# Mutating a helical minibinder against an archaeal metallopeptidase

The starting design was a 73-residue minibinder with two helices, set against a metallopeptidase from a Candidatus Bathyarchaeota archaeon. All structures and binding outcomes here were computed, and none was measured in an experiment.

Target: MQNNFKSLVVQLILDGKTEEALERLAENYRVATPKLKIGLPKGRKRNVSGCYTPKKETISLLNSDVIKNPFVVLHEFYHHLRTHAVDKQHRGTEKNANKFALEFLREYEDTKRKVN

Starting design: QNKLKQIKDQLKILKQIFFFYYYYLSYLEKSNGKGNKKQIKKIKKKLKSLKEEMERLEKEMKELEEEEKKQQQ

Backbone model:
Amino acid sequence: MQNNFKSLVVQLILDGKTEEALERLAENYRVATPKLKIGLPKGRKRNVSGCYTPKKETISLLNSDVIKNPFVVLHEFYHHLRTHAVDKQHRGTEKNANKFALEFLREYEDTKRKVN
Amino acid sequence: QNKLKQIKDQLKILKQIFFFYYYYLSYLEKSNGKGNKKQIKKIKKKLKSLKEEMERLEKEMKELEEEEKKQQQ
């Protein structure tokens, strides 16, 4: 039982240990660990703070501030999961990527409030 | 001192939660809001509530810091 898993992942990312967080996510969801790169591919500057490149299994983040942003990291990790068919019942939509990230943030918030 | 640390820790956590929802709101607004209007309103309410809570804690922190300073004189 991993009542604190999502909160731990969020805390790792906040602490700048984002590569470790991705390793734990990959282990938990039984997928290969995606690569992490700073700098967006050409032609992506409109879309935001991050993107996922399926052919290279790479999460690209805009800059080093975004590396510590659990929402962006988790959003792009969801696209990695969908590429590897972990959840074939959900389409790999932006809405579902947001929902995935928010479930982690909700557990983080619940965990930190119960300690305080 | 223990109370002051607790408030500082709470403020750090609230700022991190605020930051998460702030980025989520920016994603929703950049998608041009079709079907997102209700969600945007909900998230803006959440951000306002977090900001109000942080302001109350910052005021309490400032008061405790002033008390601690006076006791050291």

The first helix made most of the contacts. Its Phe20, Tyr23, Tyr24 and Tyr27 lay across a largely nonpolar target surface that included Leu14, Pro70, Phe71, Val72, Leu102 and Leu105. From the second helix, Lys46 formed a salt bridge with the target's Glu109. Below, mutated residues always belong to the binder, and the residues they touch belong to the target.

## Lys69→Ala

Lys69, in the second helix, had no lasting contact with the target. The predicted consequence of Lys69→Ala was preserved binding. Alanine made no steady contact either, which probably explains the indifference, and the starting design was kept.

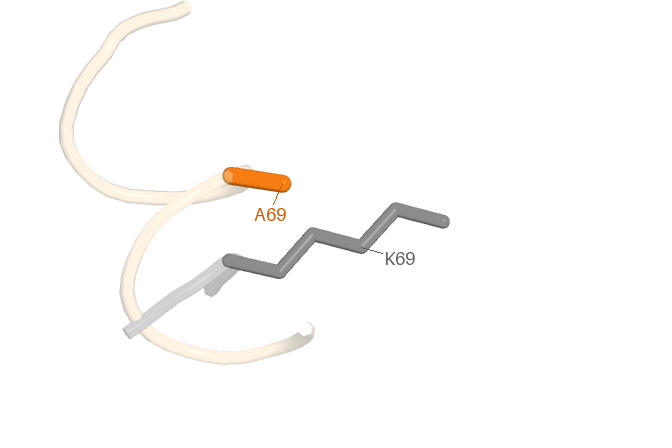
Lys69→Ala, with no target residue near enough to draw; close-ups show old side chains in gray, new ones in orange and target residues in blue. In every panel, a dashed line is a polar contact in that particular model; the text follows the consensus of the predictions, so the two can differ.

## Ile13→Thr/Gln16→Asn/Phe20→Trp/Tyr24→His

Ile13 rested on Lys112, while Gln16 touched Leu14 and hydrogen-bonded to Tyr108. Phe20 met Val10, Leu14, Pro70 and Leu105, and Tyr24 met Phe71, Asn98 and Leu102. I read the prediction as a large loss for binding. The variant could not be placed reliably on the target, and no single mutation could be blamed.

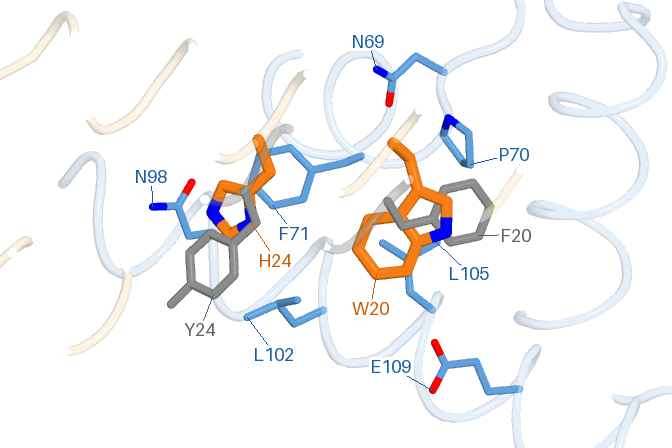
Phe20→Trp and Tyr24→His near the target's Pro70, Phe71, Leu102 and Leu105.

## Phe20→Trp/Tyr27→Arg

Phe20 sat in its nonpolar patch, and Tyr27 leaned on Phe71 and His75. This pair was expected to weaken binding severely. Again no trustworthy complex emerged. Tryptophan, common to both setbacks, may be too bulky here, though it was never tried alone.

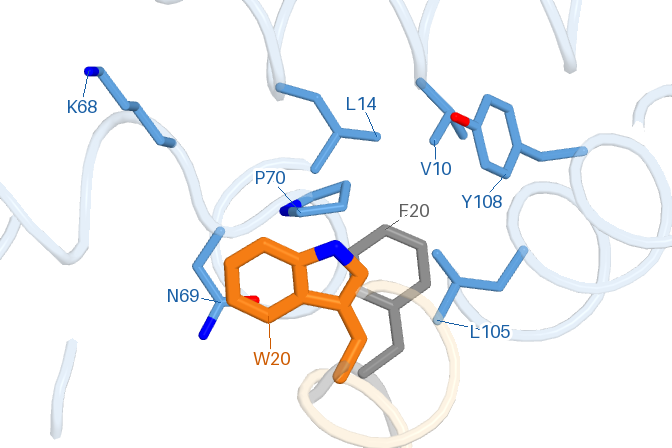
Phe20→Trp near the target's Val10, Leu14, Pro70 and Leu105.

## Gln16→Ile

Gln16 touched Leu14 and offered a hydrogen bond to Tyr108. With isoleucine there, the design was predicted to bind about equally well. The new side chain lay against both residues, so nonpolar contact may have made up for the lost bond. The mutation was not kept.

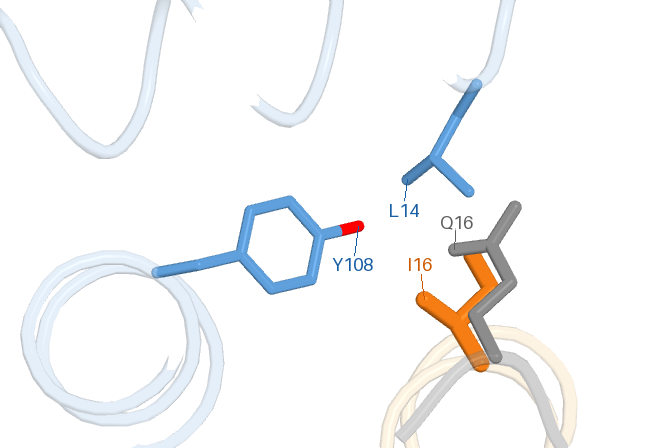
Gln16→Ile beside the target's Leu14 and Tyr108.

## Tyr24→Val

Tyr24 reached Phe71, Asn98 and Leu102. In silico, the valine variant's affinity improved over the starting design, making it the best design so far. Valine kept Phe71 and Leu102 but let go of Asn98. The binder's Tyr27 gained a hydrogen bond to Glu94, and its Gln39 reached Leu102, suggesting that a smaller side chain let its neighbors settle closer.

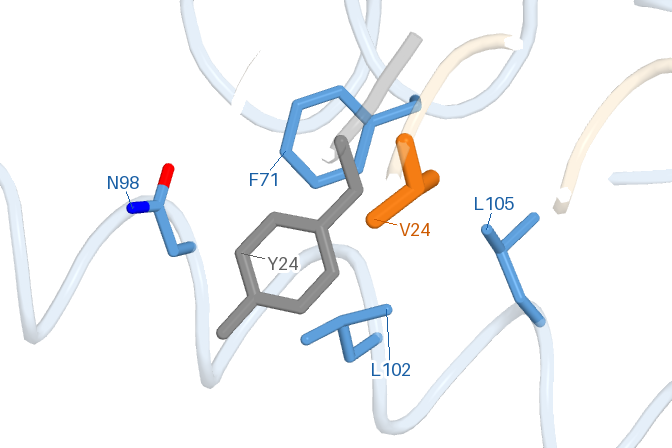
Tyr24→Val among the target's Phe71, Asn98, Leu102 and Leu105.

## Ile13→Thr

Ile13 lay against Lys112. With threonine in its place, the prediction was that binding should weaken. Threonine still touched Lys112, but the binder's Gln39 lost Leu102. Offering less nonpolar surface to the lysine's hydrocarbon stem may have been the cost, and the mutation was set aside.

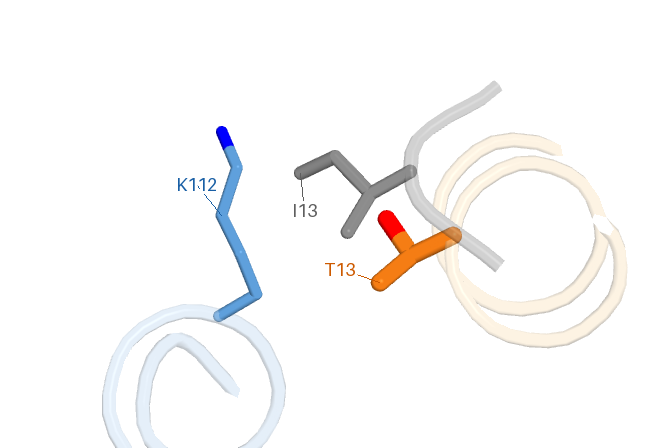
Ile13→Thr beside the target's Lys112.

## Gln10→Val/Phe20→Pro/Tyr21→Arg/Tyr23→Phe

Gln10 grazed Val115, and Phe20 now met Leu105 and Tyr108. Tyr21 hydrogen-bonded to Glu109, while Tyr23 hydrogen-bonded to Ser49 and touched Asn69, Phe71 and Val72. The computed consequence was greatly weakened binding, with no dependable pose. Proline disrupts helices and is a natural suspect, but the other mutations could also have contributed.

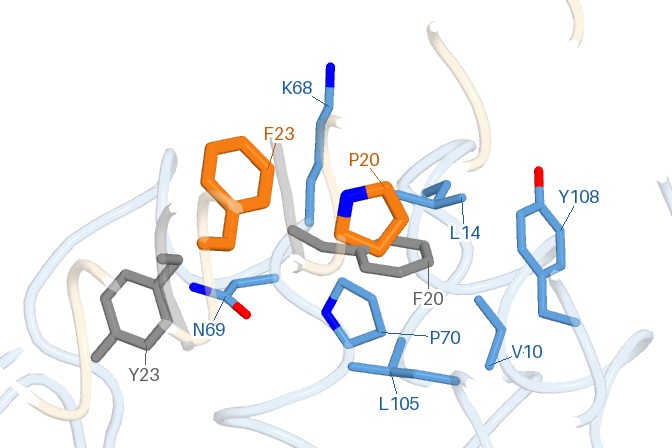
Phe20→Pro and Tyr23→Phe near the target's Asn69, Pro70, Leu105 and Tyr108.

## Ile13→Val/Gln16→Leu/Tyr21→Ile/Tyr27→Phe

Ile13 touched Lys112, and Gln16, Tyr21 and Tyr27 hydrogen-bonded to Tyr108, Glu109 and Glu94, respectively. As I see the prediction, this set was a heavy loss for binding. Its placement on the target was uncertain. None of the new side chains can form those hydrogen bonds, and removing them together may have been too much.

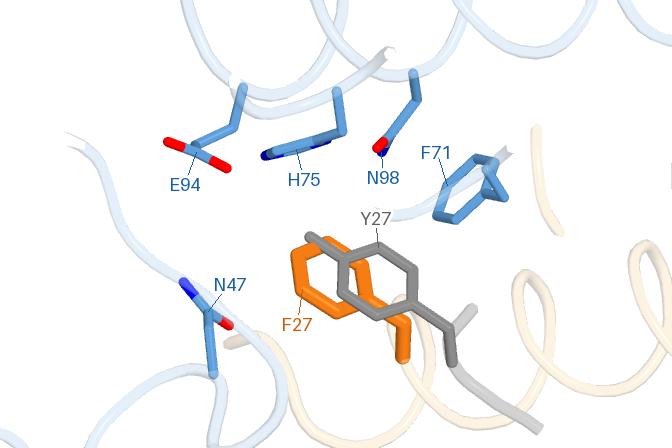
Tyr27→Phe near the target's Phe71, His75 and Glu94.

## Ile13→Thr/Phe20→Leu

Ile13 rested on Lys112, and Phe20 on Leu105 and Tyr108. Together, these mutations were expected to improve binding, and both joined the best design so far. Thr13 kept Lys112, while Leu20 fitted against Leu14, Pro70 and Tyr108. Since threonine alone had hurt the same parent, leucine probably supplied the gain, perhaps by fitting this nonpolar patch better than a rigid ring.

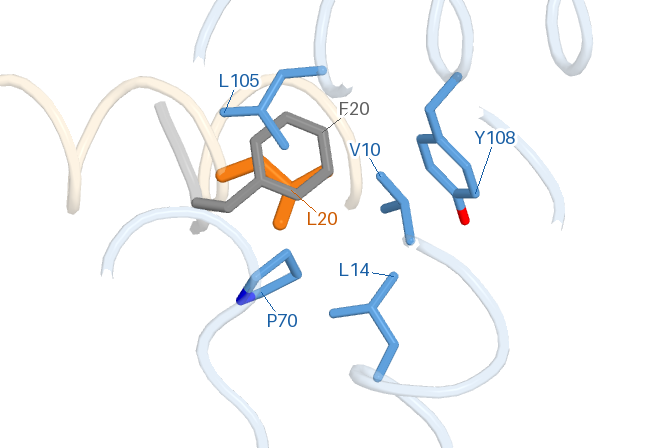
Phe20→Leu among the target's Leu14, Pro70, Leu105 and Tyr108.

## Gln16→Asp/Tyr21→Phe/Val24→Met/Gln39→Asp

Gln16 now only brushed Tyr108 and Lys112, and Val24 touched Phe71 and Leu102. Tyr21 hydrogen-bonded to Glu109, and Gln39 to Asn98. This variant was predicted to be a weaker binder than the best design so far. Phe21 and Met24 both reached Leu105, but both hydrogen bonds disappeared. The added nonpolar contact apparently did not repay the polar losses.

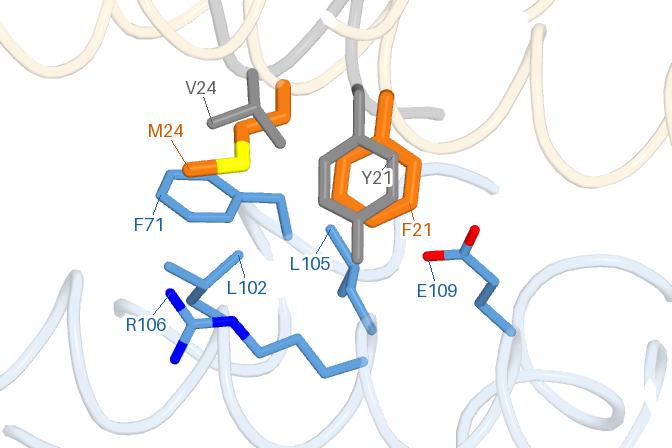
Val24→Met and Tyr21→Phe near the target's Phe71, Leu102, Leu105 and Glu109.

## Gln16→Asp/Leu28→Tyr/Asn36→His/Lys46→Tyr

Gln16, Leu28 and Asn36 made only glancing contacts, the latter two around Asn98. Lys46 paired with Glu109, close to the similarly charged Arg113. In silico, affinity declined sharply. Tyr46 hydrogen-bonded to both Glu109 and Arg113, while the other replacements stayed marginal. Losing the salt bridge may have mattered, but the contacts do not explain so large a drop.

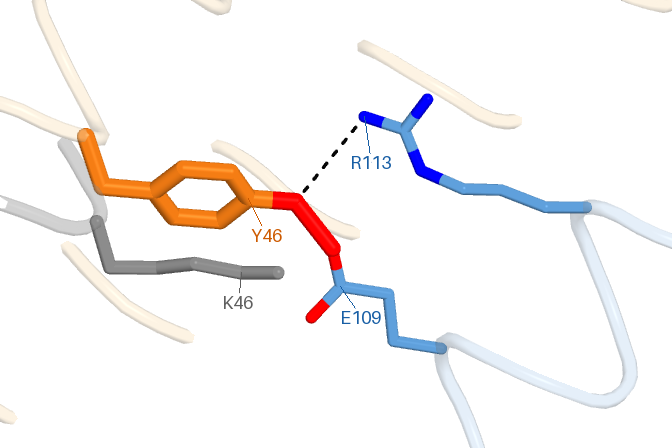
Lys46→Tyr beside the target's Glu109 and Arg113.

## Ile17→Val/Tyr23→Asn/Leu28→Glu/Lys46→Leu

Ile17 lay against Glu109 and Arg113, Tyr23 skimmed Asn69, Leu28 skimmed Phe71 and Asn98, and Lys46 held its salt bridge. With these mutations applied, binding should weaken greatly, according to the prediction. Glu28 gained a hydrogen bond to Asn98, but Val17 lost Arg113 and Leu46 hardly reached Glu109. A looser hold on that charged patch is one plausible cause.

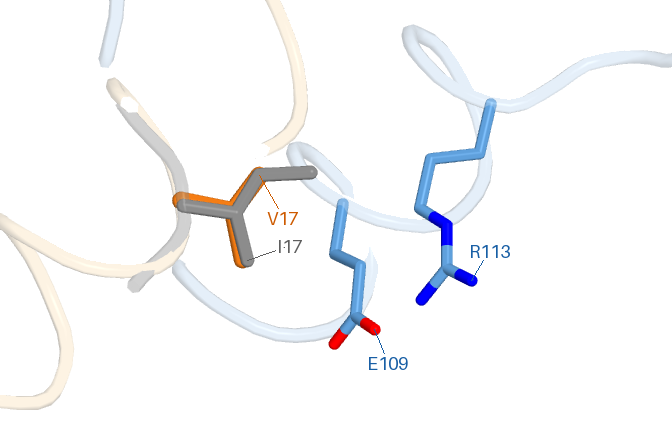
Ile17→Val beside the target's Glu109 and Arg113.

## Lys46→Leu/Glu53→His

Lys46 and Glu53 formed salt bridges from the second helix to Glu109 and Arg113, respectively. The predicted consequence of replacing both was weakened binding. Leu46 and His53 only grazed those partners, which suggests that the complementary charges had been useful.

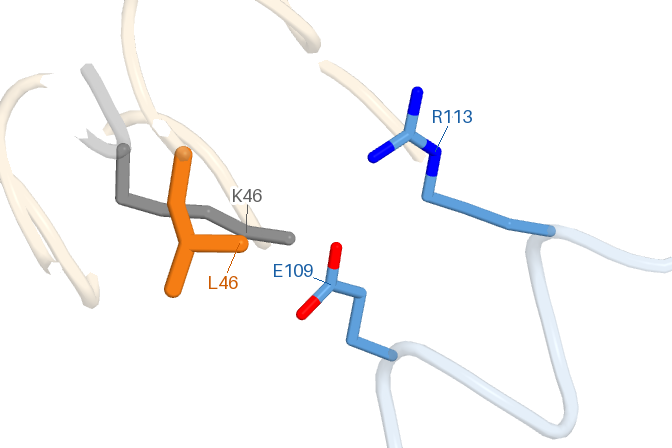
Lys46→Leu beside the target's Glu109 and Arg113.

## Asp9→Asn/Gln16→Leu/Tyr23→Met/Lys30→Ala

Asp9 had no steady partner. Gln16 lightly touched Tyr108 and Lys112, as Tyr23 did Asn69 and Lys30 did Asn47. To my eye, the prediction was a gain for binding, and all four mutations entered the best design so far. Leu16 settled against Tyr108 and Met23 against Asn69, while Asn9 and Ala30 remained peripheral. Firming up loose contacts may have helped, though no mutation was isolated.

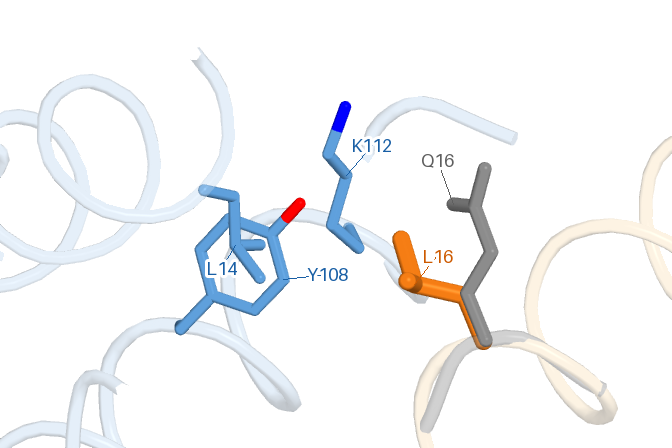
Gln16→Leu near the target's Leu14, Tyr108 and Lys112.

## Leu20→His

Leu20 nestled against Leu14, Pro70 and Tyr108. Histidine here was expected to weaken binding drastically. It kept Leu14 and Tyr108 but lost Pro70, and the binder's Ile17 slipped off Tyr108. A polar ring probably suits this greasy site poorly.

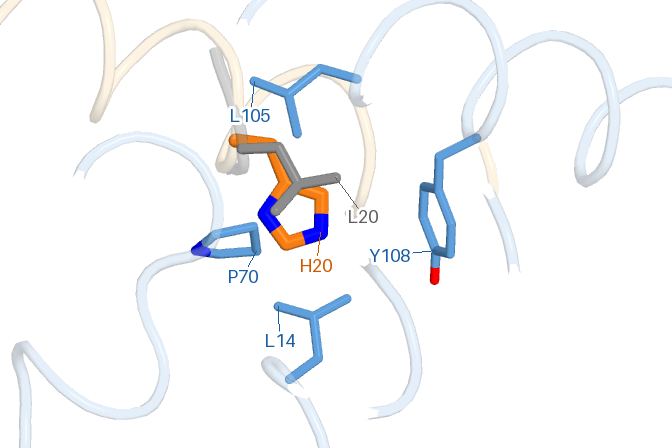
Leu20→His among the target's Leu14, Pro70, Leu105 and Tyr108.

## Leu20→Glu/Tyr21→Arg/Asn32→Ala/Ile43→Ala

Leu20 occupied the same site, and Tyr21 loosely bordered Leu102, Leu105, Arg106 and Glu109. Asn32, in the loop, had no steady contact, and Ile43 grazed Leu102. This variant was predicted to be a far weaker binder, with no reliable placement. Burying a charge at position 20 would be costly, consistent with the histidine result, though the other mutations may share the blame.

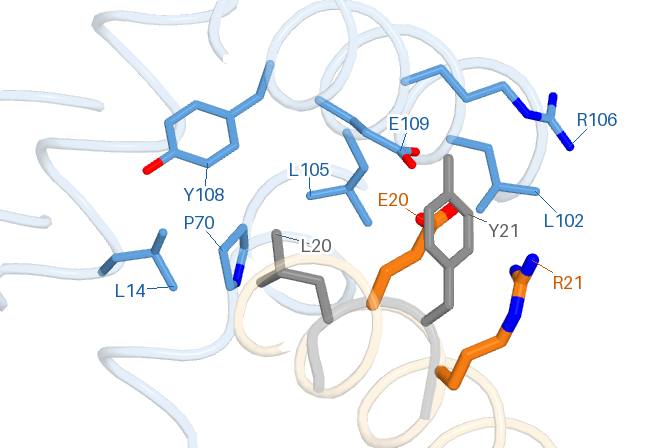
Leu20→Glu and Tyr21→Arg near the target's Leu14, Pro70, Tyr108 and Glu109.

## Leu14→Met/Glu53→Lys

The binder's Leu14 brushed Arg113, with which Glu53 formed a salt bridge. In silico, affinity fell below that of the best design so far. Met14 made no steady contact, and Lys53 put a positive charge beside Arg113, probably turning attraction into repulsion.

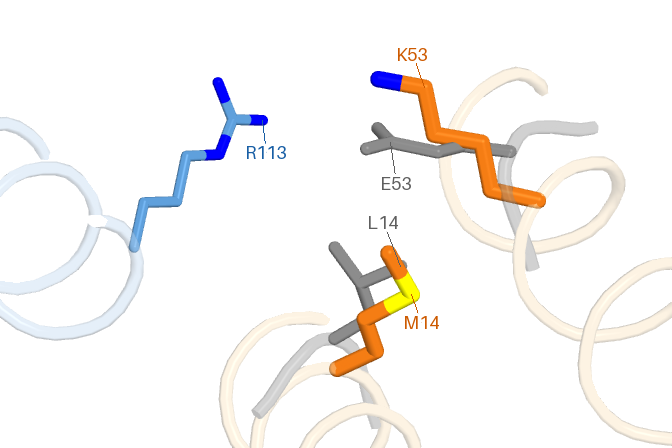
Glu53→Lys and Leu14→Met near the target's Arg113.

## What this target wants

The best design overall carried Asp9→Asn/Ile13→Thr/Gln16→Leu/Phe20→Leu/Tyr23→Met/Tyr24→Val/Lys30→Ala. It was predicted to bind far better than the starting design, with a confidently modelled interface.

Final design: QNKLKQIKNQLKTLKLIFFLYYMVLSYLEASNGKGNKKQIKKIKKKLKSLKEEMERLEKEMKELEEEEKKQQQ

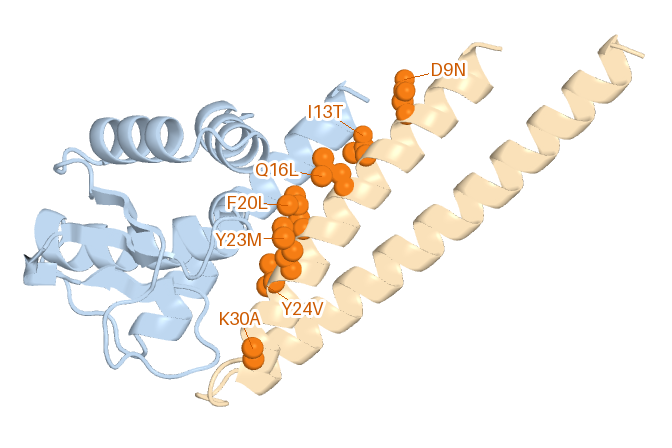
The final complex, with the target in pale blue, the binder in pale orange and side chains that differ from the start as orange spheres.

The predictions favor medium-sized nonpolar side chains at the center of the first helix: leucine at position 20 against the target's Leu14, Pro70 and Tyr108, and valine at 24 against its Phe71 and Leu102. The binder's Leu16 and Ile17 cover Tyr108, and Met23 meets Asn69, though their individual contributions are less certain.

Around that core, the predictions favor polar and charged partners. The binder's Tyr27 lies on Phe71 and Val72 and hydrogen-bonds to His75, while Gln39 bonds to Asn98. Thr13 touches Lys112 and bonds to Asn116, although threonine was unfavorable on its own. A positive side chain at position 46 and a negative one at 53 match the target's Glu109 and Arg113.

The clearest thing to avoid is a polar side chain at position 20. Tryptophan or proline there, replacement of Tyr27, and loss of either salt bridge also accompanied weaker predicted binding, but only in combination with other mutations.